Scientist: The target is a histidine phosphatase from Flaviflexus.

Target sequence: MKLVLMRHANAAGGSPDIARRLDDEGRAQAKARGKDLASFDFDVALVSAASRTKETFRLLQLDVEDVREESDLYFGSHETILLLLNSLPDTAETVLVVGHEPTISQAAAIFGAESERAQEIRGGVSPSTAIVLEFKNWNGPAEIVEIFAN

Starting minibinder: MLSRKEIYAVASEIPREVFDRTGDVERAKKLSAYVSQRLEEMLASGASDEELLEELRRIARQN

A model of the two together, with the target as the first chain:
Amino acid sequence: MKLVLMRHANAAGGSPDIARRLDDEGRAQAKARGKDLASFDFDVALVSAASRTKETFRLLQLDVEDVREESDLYFGSHETILLLLNSLPDTAETVLVVGHEPTISQAAAIFGAESERAQEIRGGVSPSTAIVLEFKNWNGPAEIVEIFAN
Amino acid sequence: MLSRKEIYAVASEIPREVFDRTGDVERAKKLSAYVSQRLEEMLASGASDEELLEELRRIARQN
């Protein structure tokens, strides 16, 4: 099974926080990252309810049939991500999550704690970073197999 | 009947519903952490799926 944990692309300031949109740089980042992710066959996309995460996902231009907007990804932790993954049908073998810092890097480091590459992401990741993790099962350890960054 | 997948779905819904209703990020974060901790504790103690669901429904009613 594969999990791609992605931080939303660069966002403009503003209020309320949940409504902040991508800036021009972020829109370009999302489009470019979409090319990197185009070879994946995602079964499910789990997207935080914030405008910036939804806009990031839209600009990836991926062909995903099961796209779920999950407001708990806006405030949640790595435990939230695990609950969502474990609730998915067994046919969900490749999953995308579009979320926020610090949760994305913390989740990747916790799930991939036994991976040598965990140190690369413990300090946080830049906007539009996508971390590819490989699991045997969602409750076991993962291997960090790819990192797409600016 | 109840599956483990449904229990995980219910667990994620509890803080999500509170957030959607109130917009209170800090309340939703605290509830999310509490739900996850309770679920972990009950799983470690050998709780059945039915016992897990009963506790989750209790937490939902109180929030």

Every structure and outcome here is computed, and none is measured.

The first mutant combines R16Y and A28L. Binder Arg16 forms salt bridges with target Glu70 and Asp72, while Ala28 rests against target Phe75. What happens?

Colleague: It ranks far lower than the start, which remains the current lead. No reliable complex emerges. Larger side chains may crowd the interface, but the two effects cannot be separated.

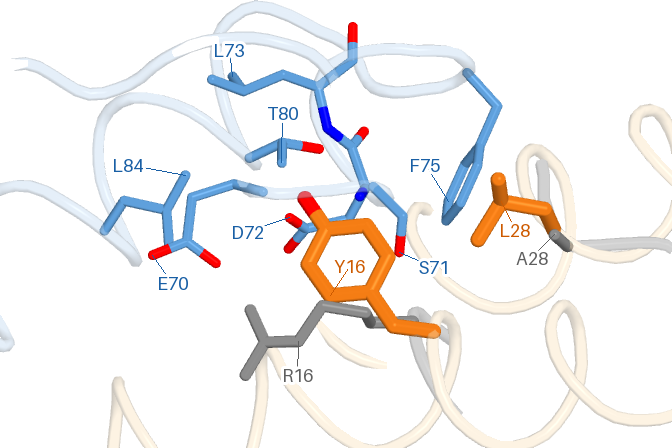
R16Y and A28L are overlaid on the earlier pose near target Glu70, Asp72 and Phe75, with old side chains gray, new ones orange and target residues blue. In every panel, a dashed line is a polar contact in that particular model; the discussion ignores those that don't recur across predictions.

Scientist: What about K5R with R16A? Besides removing those salt bridges, this changes binder Lys5, which lies along target Ser87, Leu88 and Pro89, hydrogen-bonds to the Leu88 backbone and pairs with Asp90.

Colleague: Predicted binding is much weaker, and the binder's placement is uncertain. Arginine preserves the charge at position 5 but changes its geometry, which might matter.

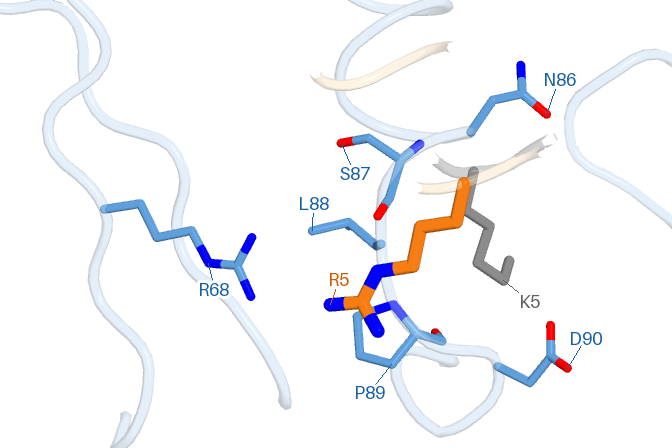
K5R is overlaid on the earlier pose near target Leu88 and Asp90.

Scientist: And A9R with S12L? Binder Ala9 only grazes target Ser87, and Ser12 hardly reaches target Asp72, Leu83 and Leu84.

Colleague: This mutant ranks higher and becomes the current lead. Arg9 hydrogen-bonds to the backbone of target Ser87, and Leu12 settles against target Leu83 and Leu84, although binder Ala11 loses its Leu83 contact. Covering those hydrophobic leucines plausibly helps, as may the new bond.

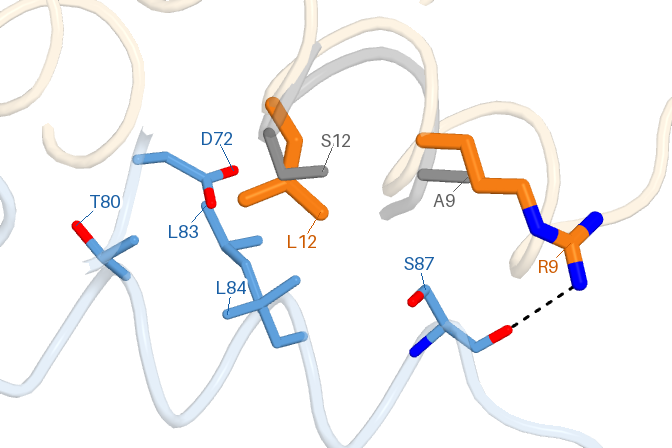
S12L and A9R appear beside target Leu83, Leu84 and Ser87.

Scientist: Next come K5R, Y8V, L12A and K29N. Binder Lys5 holds the target loop around Leu88, Tyr8 meets target Leu83 and Asn86, Leu12 covers the leucine pair, and Lys29 touches target Phe75.

Colleague: It underperforms badly in silico, with no dependable bound arrangement. Shrinking positions 8 and 12 together probably strips much of the cover from target Leu83.

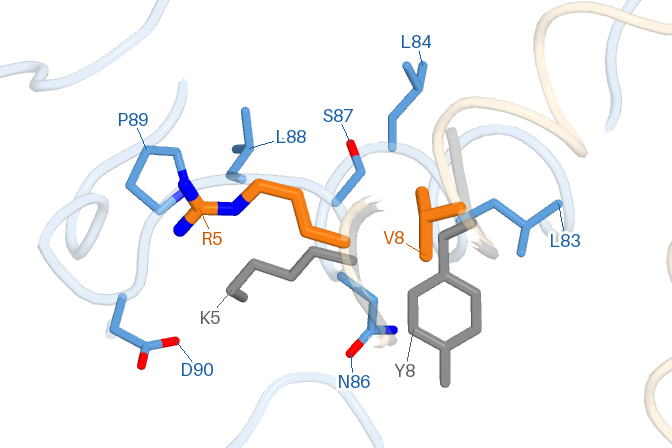
K5R and Y8V are superimposed on the earlier pose near target Leu83, Asn86 and Asp90.

Scientist: How about R9T and F19K? Binder Arg9 has its backbone bond, and Phe19 nestles among target Ile18, Ser71, Tyr74 and Phe75.

Colleague: Predicted affinity decreases sharply. Thr9 only brushes target Ser87. Lys19 gains a salt bridge to target Asp72 but keeps only Phe75 of the ring's partners, and binder Lys5 loses its backbone bonding. A new charge pair apparently cannot make up for these losses.

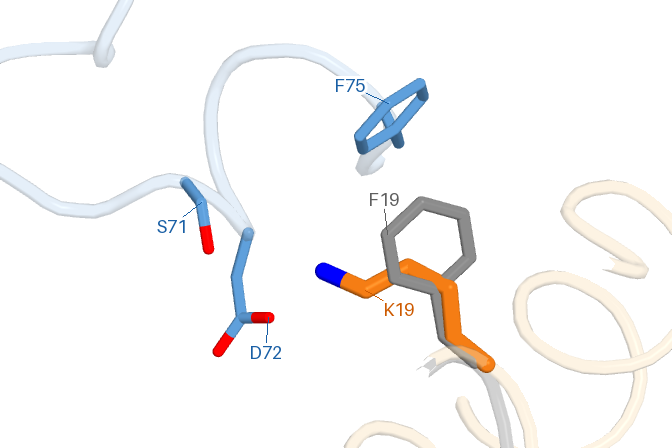
F19K is shown near target Ser71, Asp72 and Phe75, with the old binder laid onto the new pose.

Scientist: Consider L12Y, R16F, A28V and E40V. The old residues respectively meet the target's leucine pair, its Glu70 and Asp72, its Phe75 and the like charge of its Glu79.

Colleague: That ranks far worse. Without a trustworthy pose the cause is unclear, though added bulk at positions 12, 16 and 28 could prevent a close fit.

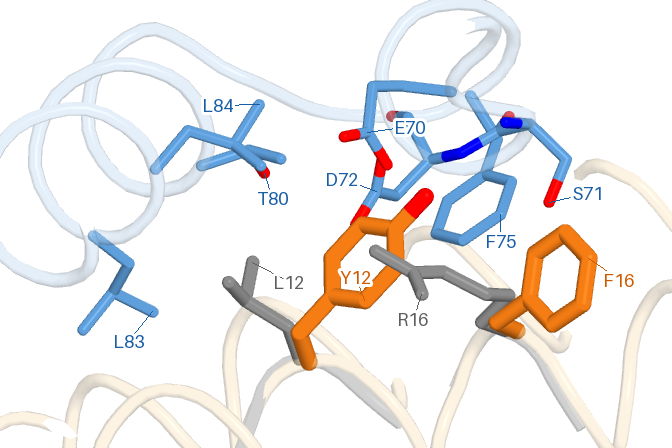
L12Y and R16F are overlaid on the earlier pose near target Asp72, Leu83 and Leu84.

Scientist: What do D20I and K29I do? Binder Asp20 hydrogen-bonds to target Ser71, and Lys29 leans on target Phe75.

Colleague: They make predicted binding much weaker. Ile20 finds no lasting partner, while Ile29 still meets target Phe75. The hydrogen bond is gone, but the contacts do not explain so large a drop.

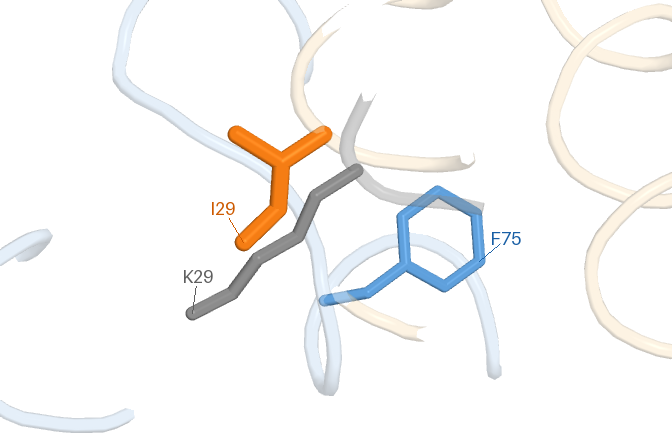
K29I appears beside target Phe75.

Scientist: Take L12R, F19R, K29R and S32G. Binder Leu12 covers the leucine pair, while Phe19, Lys29 and Ser32 all touch target Phe75. Ser32 also hydrogen-bonds to target Thr80.

Colleague: The mutant ranks far below the current lead and has no convincing docked position. Charges on hydrophobic patches are probably costly, and glycine may loosen the binder's second helix.

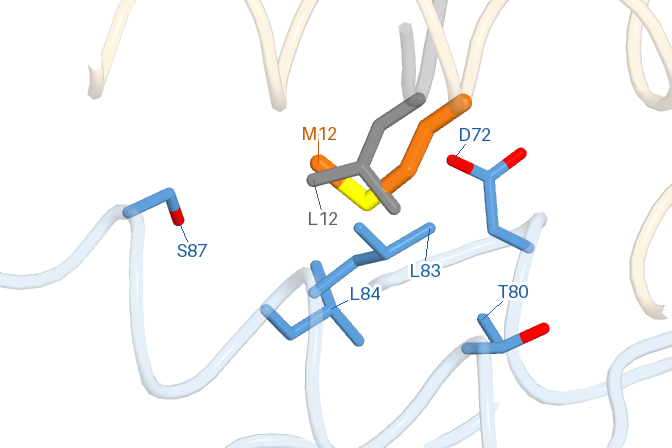
L12M is drawn near target Leu83 and Leu84.

Wait, that figure belongs to a different mutant, so the document needs to be read in this corrected form:

Scientist: The target is a histidine phosphatase from Flaviflexus, and the figure above concerns L12M with F19V, which precedes the L12R mutant. There, binder Leu12 covers the leucine pair and Phe19 reaches target Tyr74 and Phe75. How does it fare?

Colleague: Predicted affinity decreases greatly, with no reliable complex. Valine is probably too short to replace the ring, though methionine may contribute too.

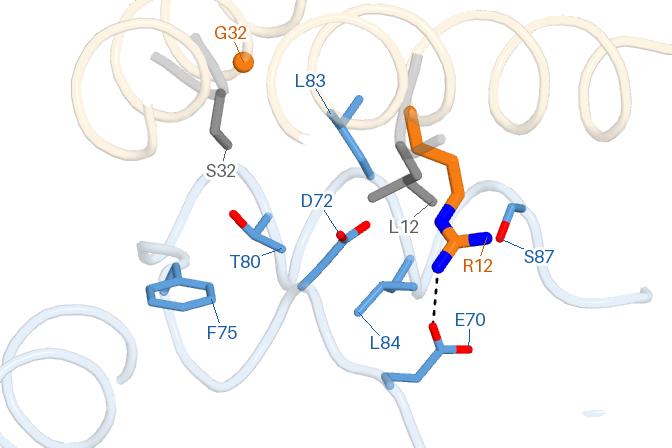
L12R and S32G appear near target Phe75, Thr80 and Leu83.

Scientist: What of K5V, R9K, R16Q and A28V? Binder Lys5 and Arg9 bond to the target backbone, Arg16 pairs with target Glu70 and Asp72, and Ala28 touches target Phe75.

Colleague: It ranks much lower, and its binding mode is unresolved. Valine cannot reproduce the polar interactions of Lys5, which is one possible cause among several.

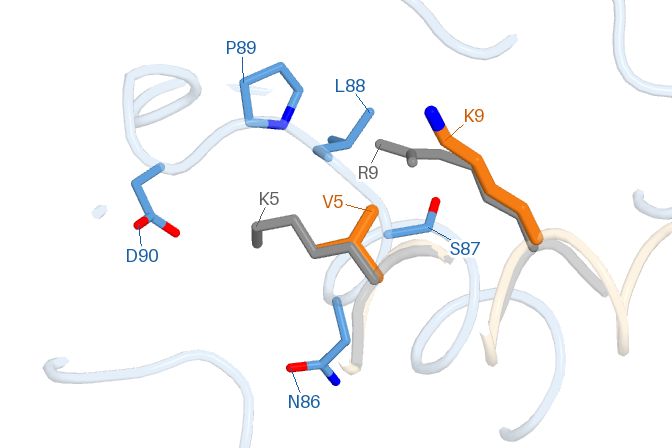
K5V and R9K are overlaid on the earlier pose near target Ser87 and Asp90.

Scientist: Now P15L, F19Y, A28I and E40D. Binder Pro15, Phe19 and Ala28 surround target Phe75, while Glu40 sits near target Glu79.

Colleague: Predicted binding is far weaker. Tyr19 and Ile28 touch target Phe75, but Tyr19 misses the other partners of Phe19. Leu15 merely skims target Leu83, and Asp40 has no persistent contact. Binder Ser32 also leaves Phe75, suggesting a disturbed fit around that ring.

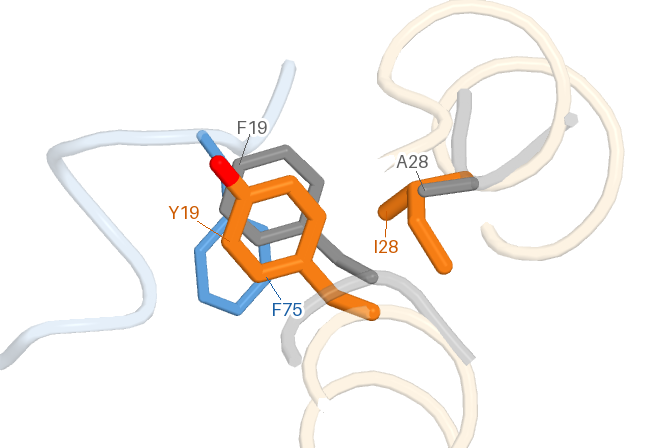
F19Y and A28I are shown at target Phe75, with the old binder laid onto the new pose.

Scientist: And Y8L with R16W? Binder Tyr8 lies against target Leu83 and Asn86, and Arg16 still has its salt bridges.

Colleague: This one underperforms by a wide margin in silico and cannot be placed with confidence. Leucine may cover less surface than tyrosine, or tryptophan may be too bulky.

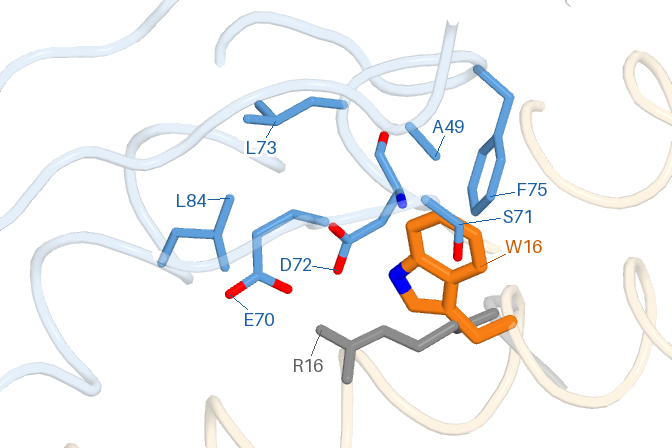
R16W is superimposed on the earlier pose near target Glu70, Asp72 and Phe75.

Scientist: How do R9H, F19L, V25A and K29V fare? Binder Arg9 bonds to target Ser87, Phe19 fills its aromatic patch, Val25 touches target Tyr74, and Lys29 meets target Phe75.

Colleague: Together they rank much worse. His9 keeps the backbone bond and Val29 keeps its contact, but Leu19 reaches only target Phe75, which Ala25 scarcely touches. Binder Pro15 and Ala28 lose that ring too. Thinner packing around the target's aromatic residues is a likely cause.

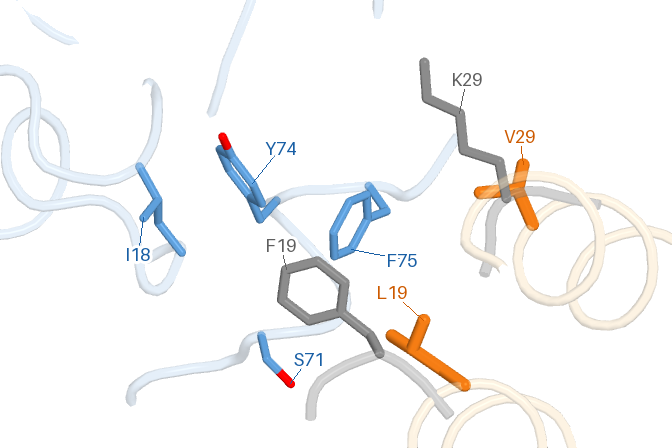
F19L and K29V appear near target Ile18, Tyr74 and Phe75.

Scientist: What about R16A with E40F? Binder Arg16 pairs with target Glu70 and Asp72, and Glu40 faces the like charge of target Glu79.

Colleague: Predicted affinity increases, and both mutations join the current lead. Phe40 lies against target Glu79, Leu82 and Leu83. Ala16 makes little contact, but binder Arg9 now pairs with target Glu70, and binder Ser36 hydrogen-bonds to target Glu79. Trading repulsion for hydrophobic packing probably helps, while Arg9 may partly stand in for Arg16.

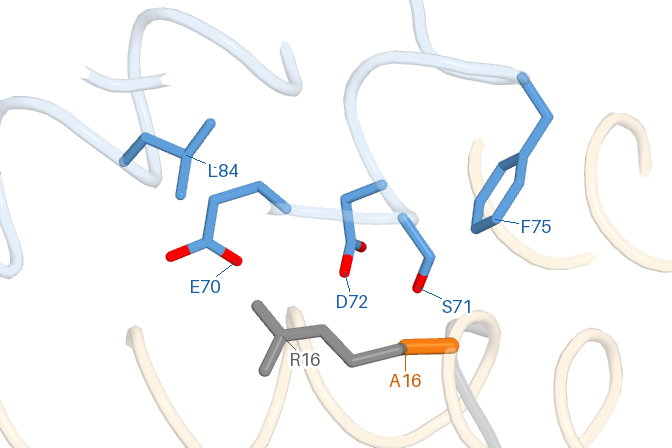
R16A is shown near target Glu70, Asp72 and Phe75.

Scientist: Then L12V, D20K, K29S and L39V? Binder Leu12 now contacts target Asp72, Leu83 and Leu84. Binder Asp20, Lys29 and Leu39 only graze target Ser71, Phe75 and Leu83, respectively.

Colleague: It outperforms the current lead in silico and replaces it. Val12 keeps the same partners, Ser29 touches target Phe75 and hydrogen-bonds to its backbone, and Lys20 has no stable contact. Binder Val39, Ala11 and Ser36 all close onto target Leu83. Smaller side chains may let the helices sit closer, though no single mutation can take the credit.

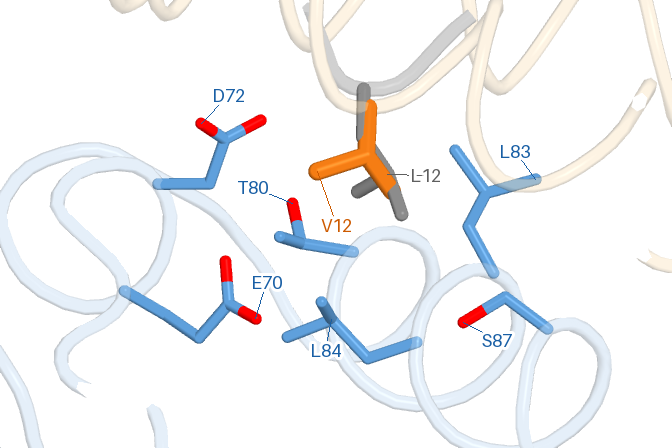
L12V appears beside target Asp72, Leu83 and Leu84.

Scientist: And R9M, A16V, V25I and A28V? Binder Arg9 pairs with target Glu70 while lying near target Arg68. Binder Ala16 hardly touches anything, and Val25 and Ala28 meet target Tyr74 and Phe75, respectively.

Colleague: The mutant ranks far lower, with no credible complex. Losing the salt bridge and enlarging three small residues could both contribute.

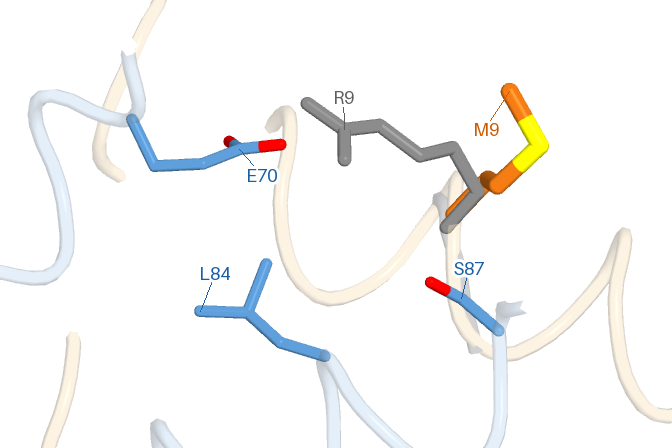
R9M is overlaid on the earlier pose near target Glu70, Leu84 and Ser87.

Scientist: Which design comes out best overall?

Colleague: The one carrying A9R, S12V, R16A, D20K, K29S, L39V and E40F. It ranks far higher than the start, and its interface is predicted with confidence.

Final sequence: MLSRKEIYRVAVEIPAEVFKRTGDVERASKLSAYVSQRVFEMLASGASDEELLEELRRIARQN

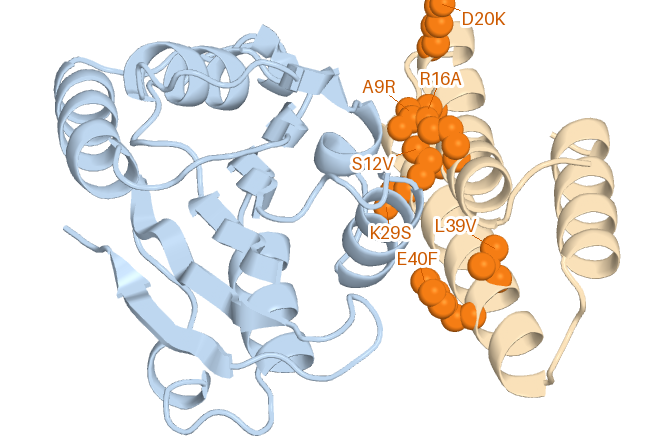
The final complex shows the target in pale blue and the binder in pale orange, with side chains that differ from the start as orange spheres.

Scientist: So what does this target want from a binder?

Colleague: The predictions favor covering two hydrophobic patches. Around target Tyr74 and Phe75, they favor binder Phe19 supported by compact Pro15, Val25 and Ala28, with serines at 29 and 32 supplying hydrogen bonds. Across target Leu82, Leu83 and Leu84, they favor aromatic binder residues at 8 and 40, valine or leucine at 12, and small nonpolar Ala11 and Val39.

Polar contacts complete the interface: binder Lys5 holds the target's Leu88 backbone and Asp90, binder Arg9 pairs with target Glu70, and binder Ser36 bonds to target Glu79. Position 16 can give up its salt bridges, at least alongside Arg9 and Phe40.

The predictions disfavor replacing binder Phe19, Lys5 or Tyr8, enlarging Ala28, or putting an aromatic ring at 16, and probably also an acid facing target Glu79. Every mutant changes several residues at once, so these preferences are inferred from recurring patterns.